Interviewer: The target is a bacterial HMA domain-containing protein: MSIKIKVNGMSCGHCKDRVEKGLAQLSGVKAVRVDLKAGTAEVEGDVTDDTLRTAIDDLGYTYGGHV

The starting binder is a nanobody, numbered sequentially along its chain: QVQLVESGGGLVQAGGSLRLSCAASGRTSGVRRMGWFRQAQGKEREFVATIGWRSGITYYTNSVKGRFTISRDDATNTVYLQMNSLKPEDTAIYYCAARVPSGSVSYDSESDYAYWGQGTQVTVSS

Computed backbone of the complex, before any changes:
Amino acid sequence: MSIKIKVNGMSCGHCKDRVEKGLAQLSGVKAVRVDLKAGTAEVEGDVTDDTLRTAIDDLGYTYGGHV
Amino acid sequence: QVQLVESGGGLVQAGGSLRLSCAASGRTSGVRRMGWFRQAQGKEREFVATIGWRSGITYYTNSVKGRFTISRDDATNTVYLQMNSLKPEDTAIYYCAARVPSGSVSYDSESDYAYWGQGTQVTVSS
């Protein structure tokens, strides 16, 4: 299962790596692909919306919901 | 309004292990992230490890990956740094730091941490 979420605030050169490596640590996540231009993260795996929101907030970004 | 107290530092031989603790007290409900920095004599303070308070997401500087593990105990508002396979170059004062909600997205810059402990010395002899 795969979902795409909007992540606001990814303005730095290291943001892609930070979000990808961070979200990949969550239980049930198989893969993460960040698109900096679109401001999105595509998350493959069995993970809840609330888990993704919490993780994005902890990283210092703003969760923008499903795309 | 957050107080941080480090403990667990000391003298250890190369290859040995130490576990640092950082107890947080005060208005801790707003803490979003806690981490460890270290400063060797004559050098700038550098990032070591950080943990997201609710998410549990961790990051490490490259030189400690595989050797150090950061963890948190929710019940006691305490962060630990388990340091294994210690090397002489790990010798430093280790500082605990805490971040509250902010607009910053950095986790490895000391400017993003508002509260700091006084530090605990770790000395690794060869």
């Amino acid at each position: 299962m795969s979902i795409k979420i909007k992540v606001n605030g990814m303005s730095c050169g290291h943001c892609k790596d930070r979000v990808e490596k961070g979200l990949a640590q969550l239980s049930g996540v198989k893969a993460v692909r960040v698109d900096l231009k679109a401001g999105t993260a595509e998350v493959e795996g069995d993970v809840t919306d609330d888990t993704l929101r919490t993780a994005i907030d902890d990283l210092g970004y703003t969760y923008g919901g499903h795309v | 309004q957050v107080q941080l107290v480090e403990s667990g530092g000391g003298l250890v031989q190369a290859g040995g292990s130490l576990r640092l603790s950082c107890a947080a007290s005060g208005r801790t409900s707003g803490v979003r992230r806690m981490g460890w920095f270290r400063q060797a004599q004559g050098k700038e303070r550098e990032f070591v490890a950080t943990i997201g308070w609710r998410s549990g997401i961790t990051y490490y500087t490259n030189s400690v990956k595989g050797r150090f593990t950061i963890s948190r105990d929710d019940a006691t508002n305490t962060v630990y740094l388990q340091m294994n396979s210690l090397k002489p170059e790990d010798t430093a004062i280790y500082y605990c730091a805490a971040r509250v909600p902010s607009g910053s997205v950095s986790y490895d810059s000391e400017s993003d941490y508002a509260y700091w402990g006084q530090g605990t010395q770790v000395t690794v002899s060869s």

Where do they meet?

Designer: On a largely helical target surface. The binder's CDR1 reaches target D57 and D58, CDR2 covers target G22, Q25, A55, D58 and L59, and CDR3 meets target R18 and Y61. All structures and outcomes here are computed, not measured.

Interviewer: What do I57->T and V105->T do to the binder?

Designer: They are predicted to destabilize the complex severely. I57 lies against target G22, L26 and A55, and V105 against target Y61. Threonines add polarity to both contacts, but the variant has no reliable pose to show which matters.

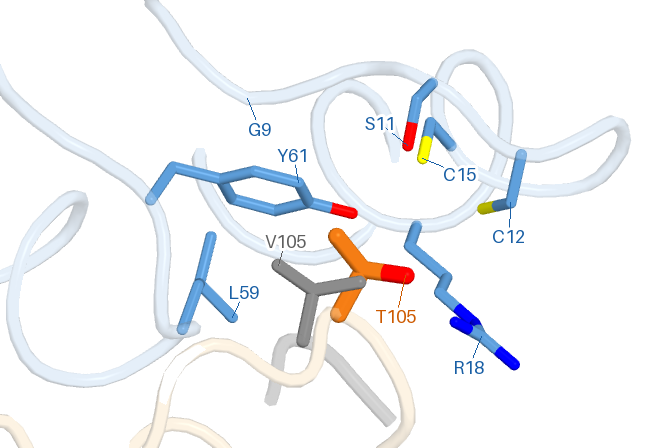
V105->T overlaid on the earlier pose near target R18 and Y61, with the old side chain gray, the new orange and target residues blue. In every panel, a dashed line is a polar contact in that particular model; the text follows the consensus of the predictions, so the two can differ.

Interviewer: And S106->G?

Designer: It is predicted to improve binding and enters the parent sequence, our best so far. Serine and glycine both only graze target R18, so contacts don't explain the gain. Glycine may let CDR3 bend more comfortably.

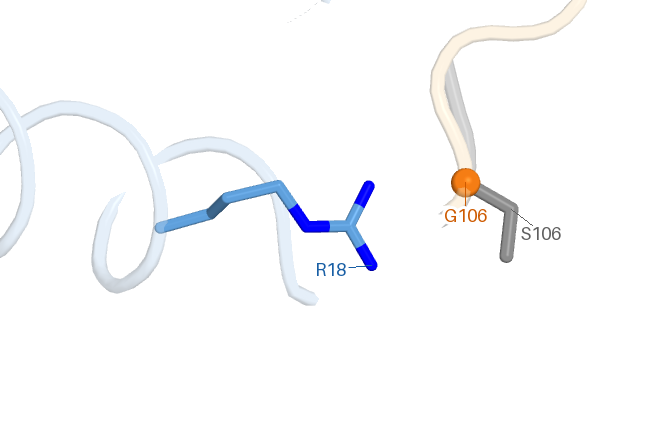
S106->G beside target R18.

Interviewer: What about V105->T alone?

Designer: Predicted binding is essentially unchanged, and valine stays. These similarly shaped residues both touch target G60 and Y61 and make a backbone hydrogen bond to target R18. That points toward I57->T as the earlier problem.

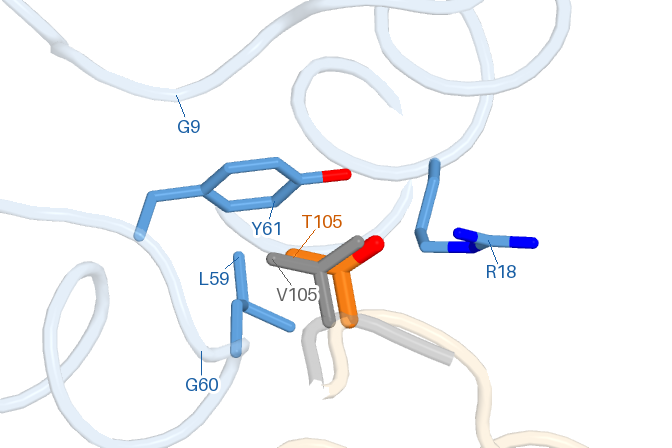
V105->T beside target R18, G60 and Y61.

Interviewer: S55->A, I57->Q and V105->I together?

Designer: That is a far poorer predicted binder, with no dependable pose. Alanine lacks the hydroxyl that S55 offers target D58, and glutamine brings an amide to I57's nonpolar patch. Either could contribute.

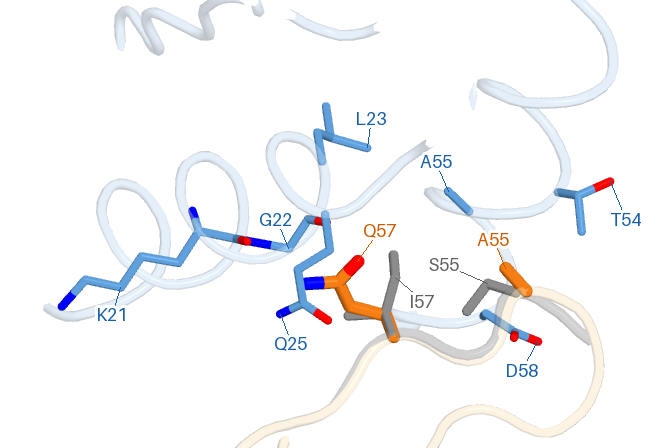
I57->Q and S55->A overlaid on the earlier pose near target G22, A55 and D58.

Interviewer: How about T58->I with Y107->D?

Designer: This variant outperforms in silico and becomes the parent sequence. Binder position 58 loses its side-chain hydrogen bond to target Q25 but keeps the backbone one. Y107 rested on target R18, whereas D107 only brushes target C12 and R18. Binder R33 now lies against target D58 and L59, though near R18's like charge. Neither substitution can be credited alone.

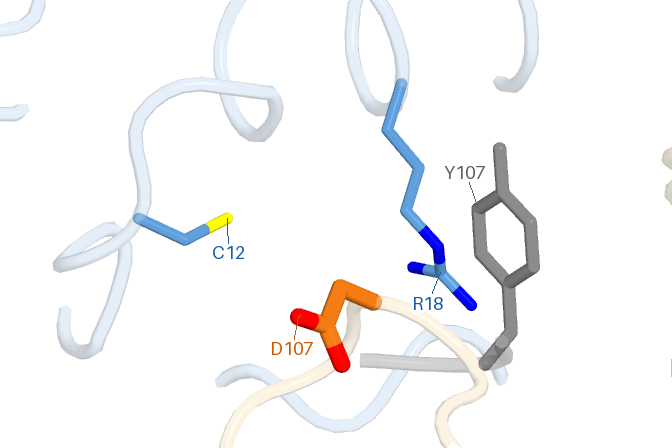
Y107->D near target C12 and R18, with the old binder overlaid on the new pose.

Interviewer: What happens with R33->M, R54->H and V105->I?

Designer: They are predicted to stabilize the complex, and all are carried forward. M33 keeps contact with target D58 and L59 without placing a positive charge near target R18. H54 gives up touching target T54 but adds a hydrogen bond to target D58, as does binder W53's backbone. Valine only skimmed target G9 and S11 in the parent sequence, while the larger I105 settles against G9, G60 and Y61. Less repulsion and fuller packing may both help.

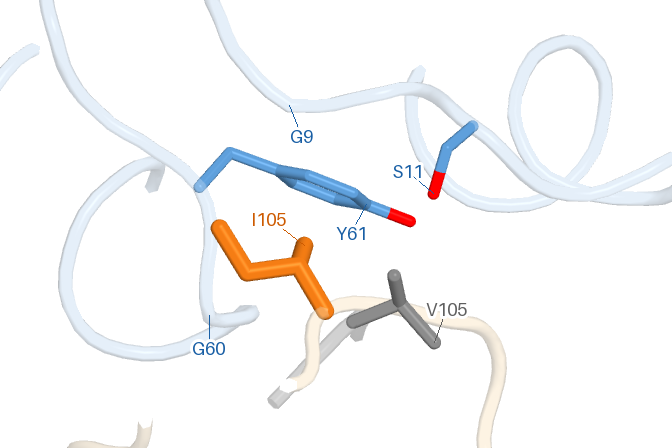
V105->I beside target G9, G60 and Y61.

Interviewer: And G106->S?

Designer: It performs about equally in silico, so glycine stays. The backbone hydrogen bond moves from target R18 to Y61, while I105 loses contact with target Y61 and D107 loses a hydrogen bond to target H14. Glycine's earlier advantage apparently depends on its surroundings.

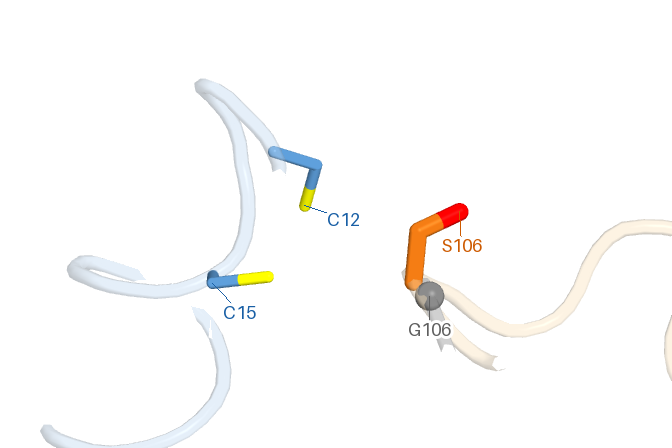
G106->S near target C12 and C15.

Interviewer: S55->N, Y59->L and D108->V?

Designer: They are predicted to impair binding greatly, and no clear pose emerges. In the parent sequence, S55 bonds to target D58, Y59 to target R18's backbone, and D108 forms a salt bridge with that arginine. Leucine and valine side chains cannot supply such polar interactions.

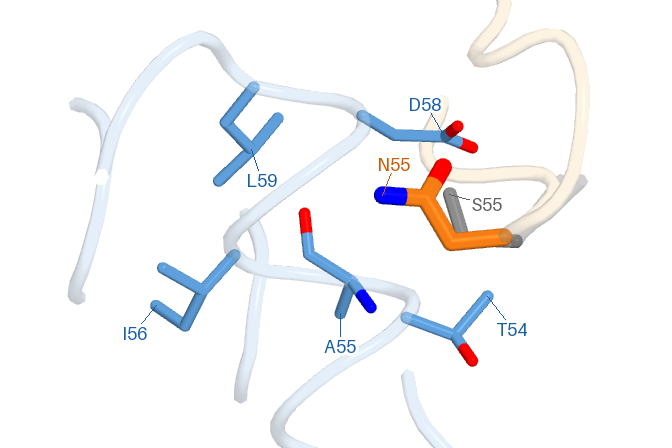
S55->N overlaid on the earlier pose near target A55 and D58.

Interviewer: What of I57->V, I105->Q and D107->W?

Designer: The variant underperforms badly in silico. Q105 gains hydrogen bonds to target G9, S11, R18 and Y61, and W107 trades target H14 for R18. The shorter V57 touches target G22 and Q25 but loses L26, A55 and L59. Extra hydrogen bonds seemingly cannot repay the lost contacts.

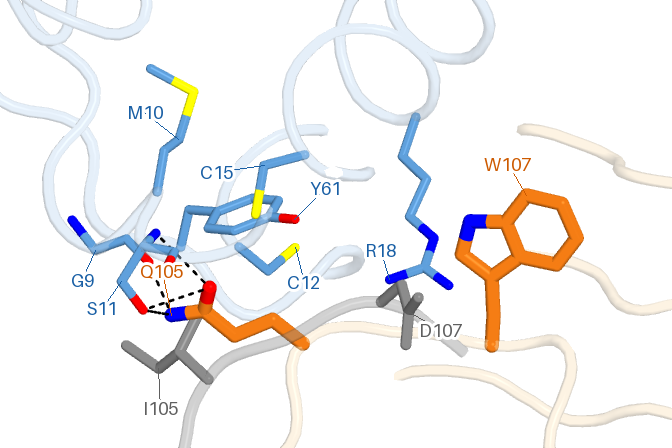
I105->Q and D107->W near target G9, S11, R18 and Y61.

Interviewer: I57->K, D107->P and D108->Y?

Designer: This is expected to be a much weaker binder, and its placement is uncertain. Lysine brings charge to a nonpolar patch, while the other substitutions remove the carboxylates that engage target H14 and R18.

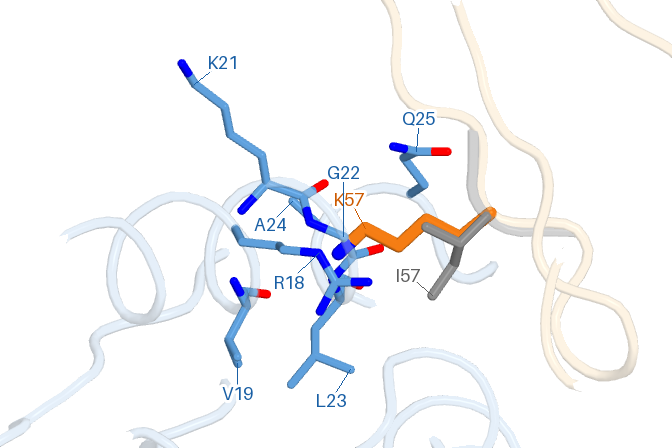
I57->K overlaid on the earlier pose near target G22 and Q25.

Interviewer: How do R32->Y, W53->K and D108->L fare?

Designer: They are predicted to destabilize the complex substantially. Y32 touches target D57 and D58 but loses arginine's hydrogen bond to the D57 backbone. K53 loses the backbone bond to target D58. L108 merely leans on target R18, and although D107 takes over the salt bridge, it gives up its bond to target H14.

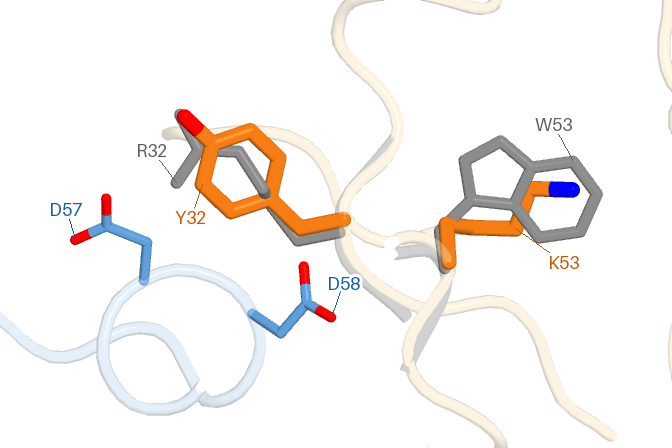
R32->Y and W53->K beside target D57 and D58.

Interviewer: S55->Y with I57->K?

Designer: A far poorer predicted binder results, without a trustworthy pose. The small S55 fits against target A55 and D58, where tyrosine probably crowds, and lysine again replaces a hydrophobic contact.

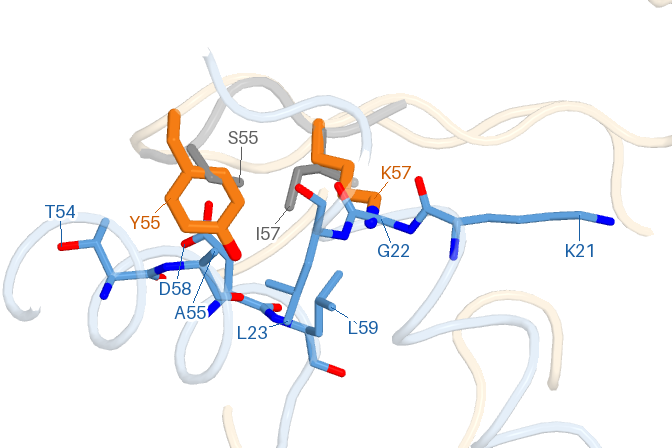
S55->Y and I57->K overlaid on the earlier pose near target G22, A55 and D58.

Interviewer: And S55->D by itself?

Designer: That alone is predicted to impair binding severely. Serine can donate a hydrogen bond to target D58, whereas aspartate would face it with another negative charge. Repulsion is plausible, though no reliable pose confirms it.

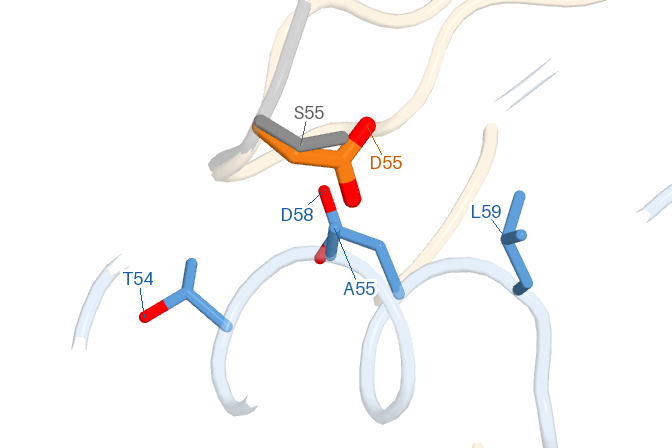
S55->D overlaid on the earlier pose near target A55 and D58.

Interviewer: What about M33->G and I57->T?

Designer: In silico, the pair underperforms by a wide margin. Glycine gives up methionine's contacts with target D58 and L59. T57, like valine, loses target L26, A55 and L59, suggesting that isoleucine's nonpolar reach matters. Binder Y59 also shifts from target G22 and L59 toward D17 and K21.

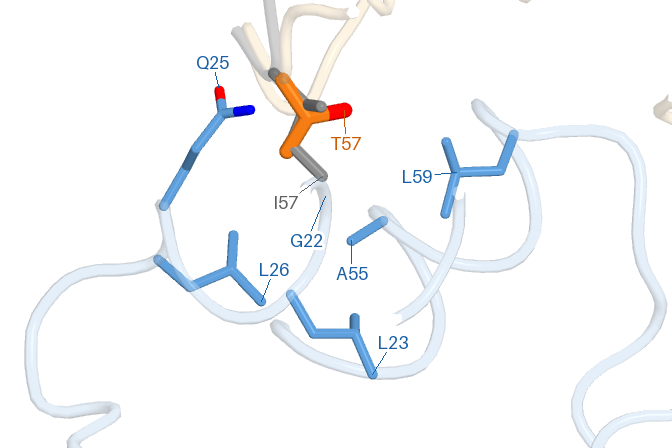
I57->T near target G22, Q25, L26, A55 and L59.

Interviewer: Y59->H and R99->K?

Designer: The variant is expected to be a far weaker binder. H59 keeps the hydrogen bond to target R18's backbone but loses tyrosine's packing against target R18, G22 and L59. K99, like arginine, leaves a positive charge near target R18, and D107's bond to target H14 disappears. Lost ring packing is a likely cause, though not isolated.

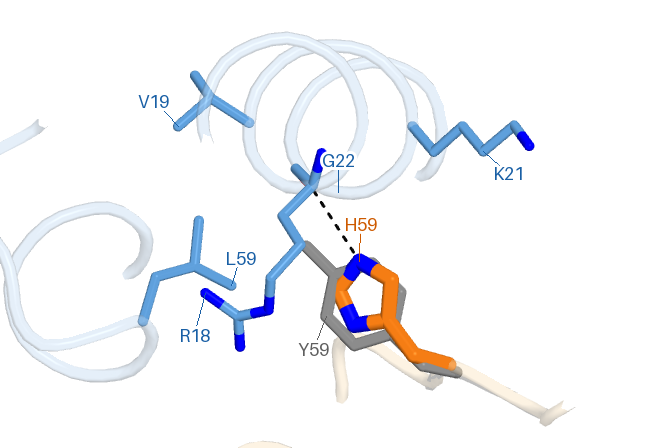
Y59->H near target R18, G22 and L59.

Interviewer: And M33->R, H54->R and D107->Y?

Designer: Restoring these starting residues is predicted to impair binding sharply. R33 scarcely reaches target D58 and L59. R54 touches target T54, but both it and W53 lose their bonds to target D58. Y107 leaves target H14 for R18. The blame cannot be apportioned.

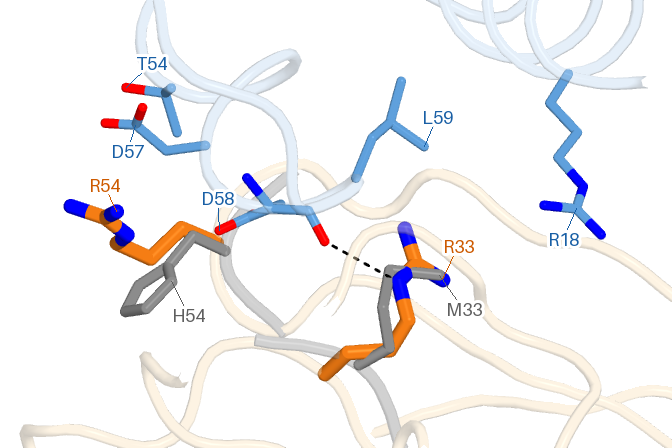
H54->R and M33->R near target T54, D58 and L59.

Interviewer: Which design is best overall?

Designer: The one carrying R33->M, R54->H, T58->I, V105->I, S106->G and Y107->D. It is a far better predicted binder than the start, with a confidently modelled interface: QVQLVESGGGLVQAGGSLRLSCAASGRTSGVRMMGWFRQAQGKEREFVATIGWHSGIIYYTNSVKGRFTISRDDATNTVYLQMNSLKPEDTAIYYCAARVPSGSIGDDSESDYAYWGQGTQVTVSS

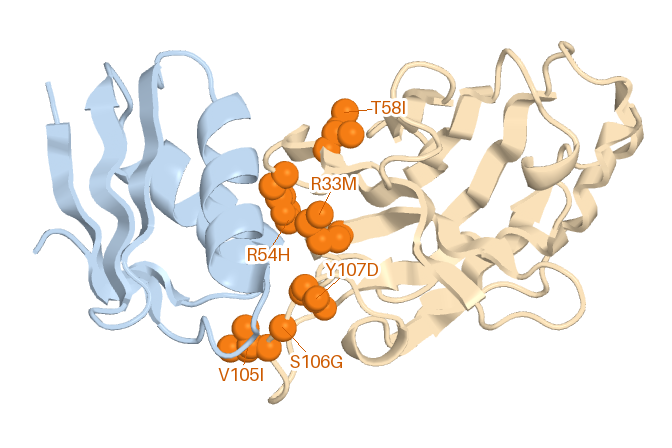
The whole final complex, with the target pale blue, the binder pale orange and side chains differing from the start as orange spheres.

Interviewer: So what does this target want from a binder?

Designer: The predictions favor hydrogen bonds around target D58, from the binder's small S55, H54 and the W53 backbone, with R32 bonding to neighboring target D57. They favor nonpolar bulk over target G22, L26, A55 and L59, shared among I57, Y59's ring and M33. In CDR3, they favor hydrophobic I105 against target G9, G60 and Y61, and acidic D107 and D108 facing target H14 and R18. They argue against a negative charge at binder position 55. Less certainly, since those substitutions come in groups, they disfavor bulk there, a shorter or polar residue at 57, a smaller one at 59, and losing the acid at 108.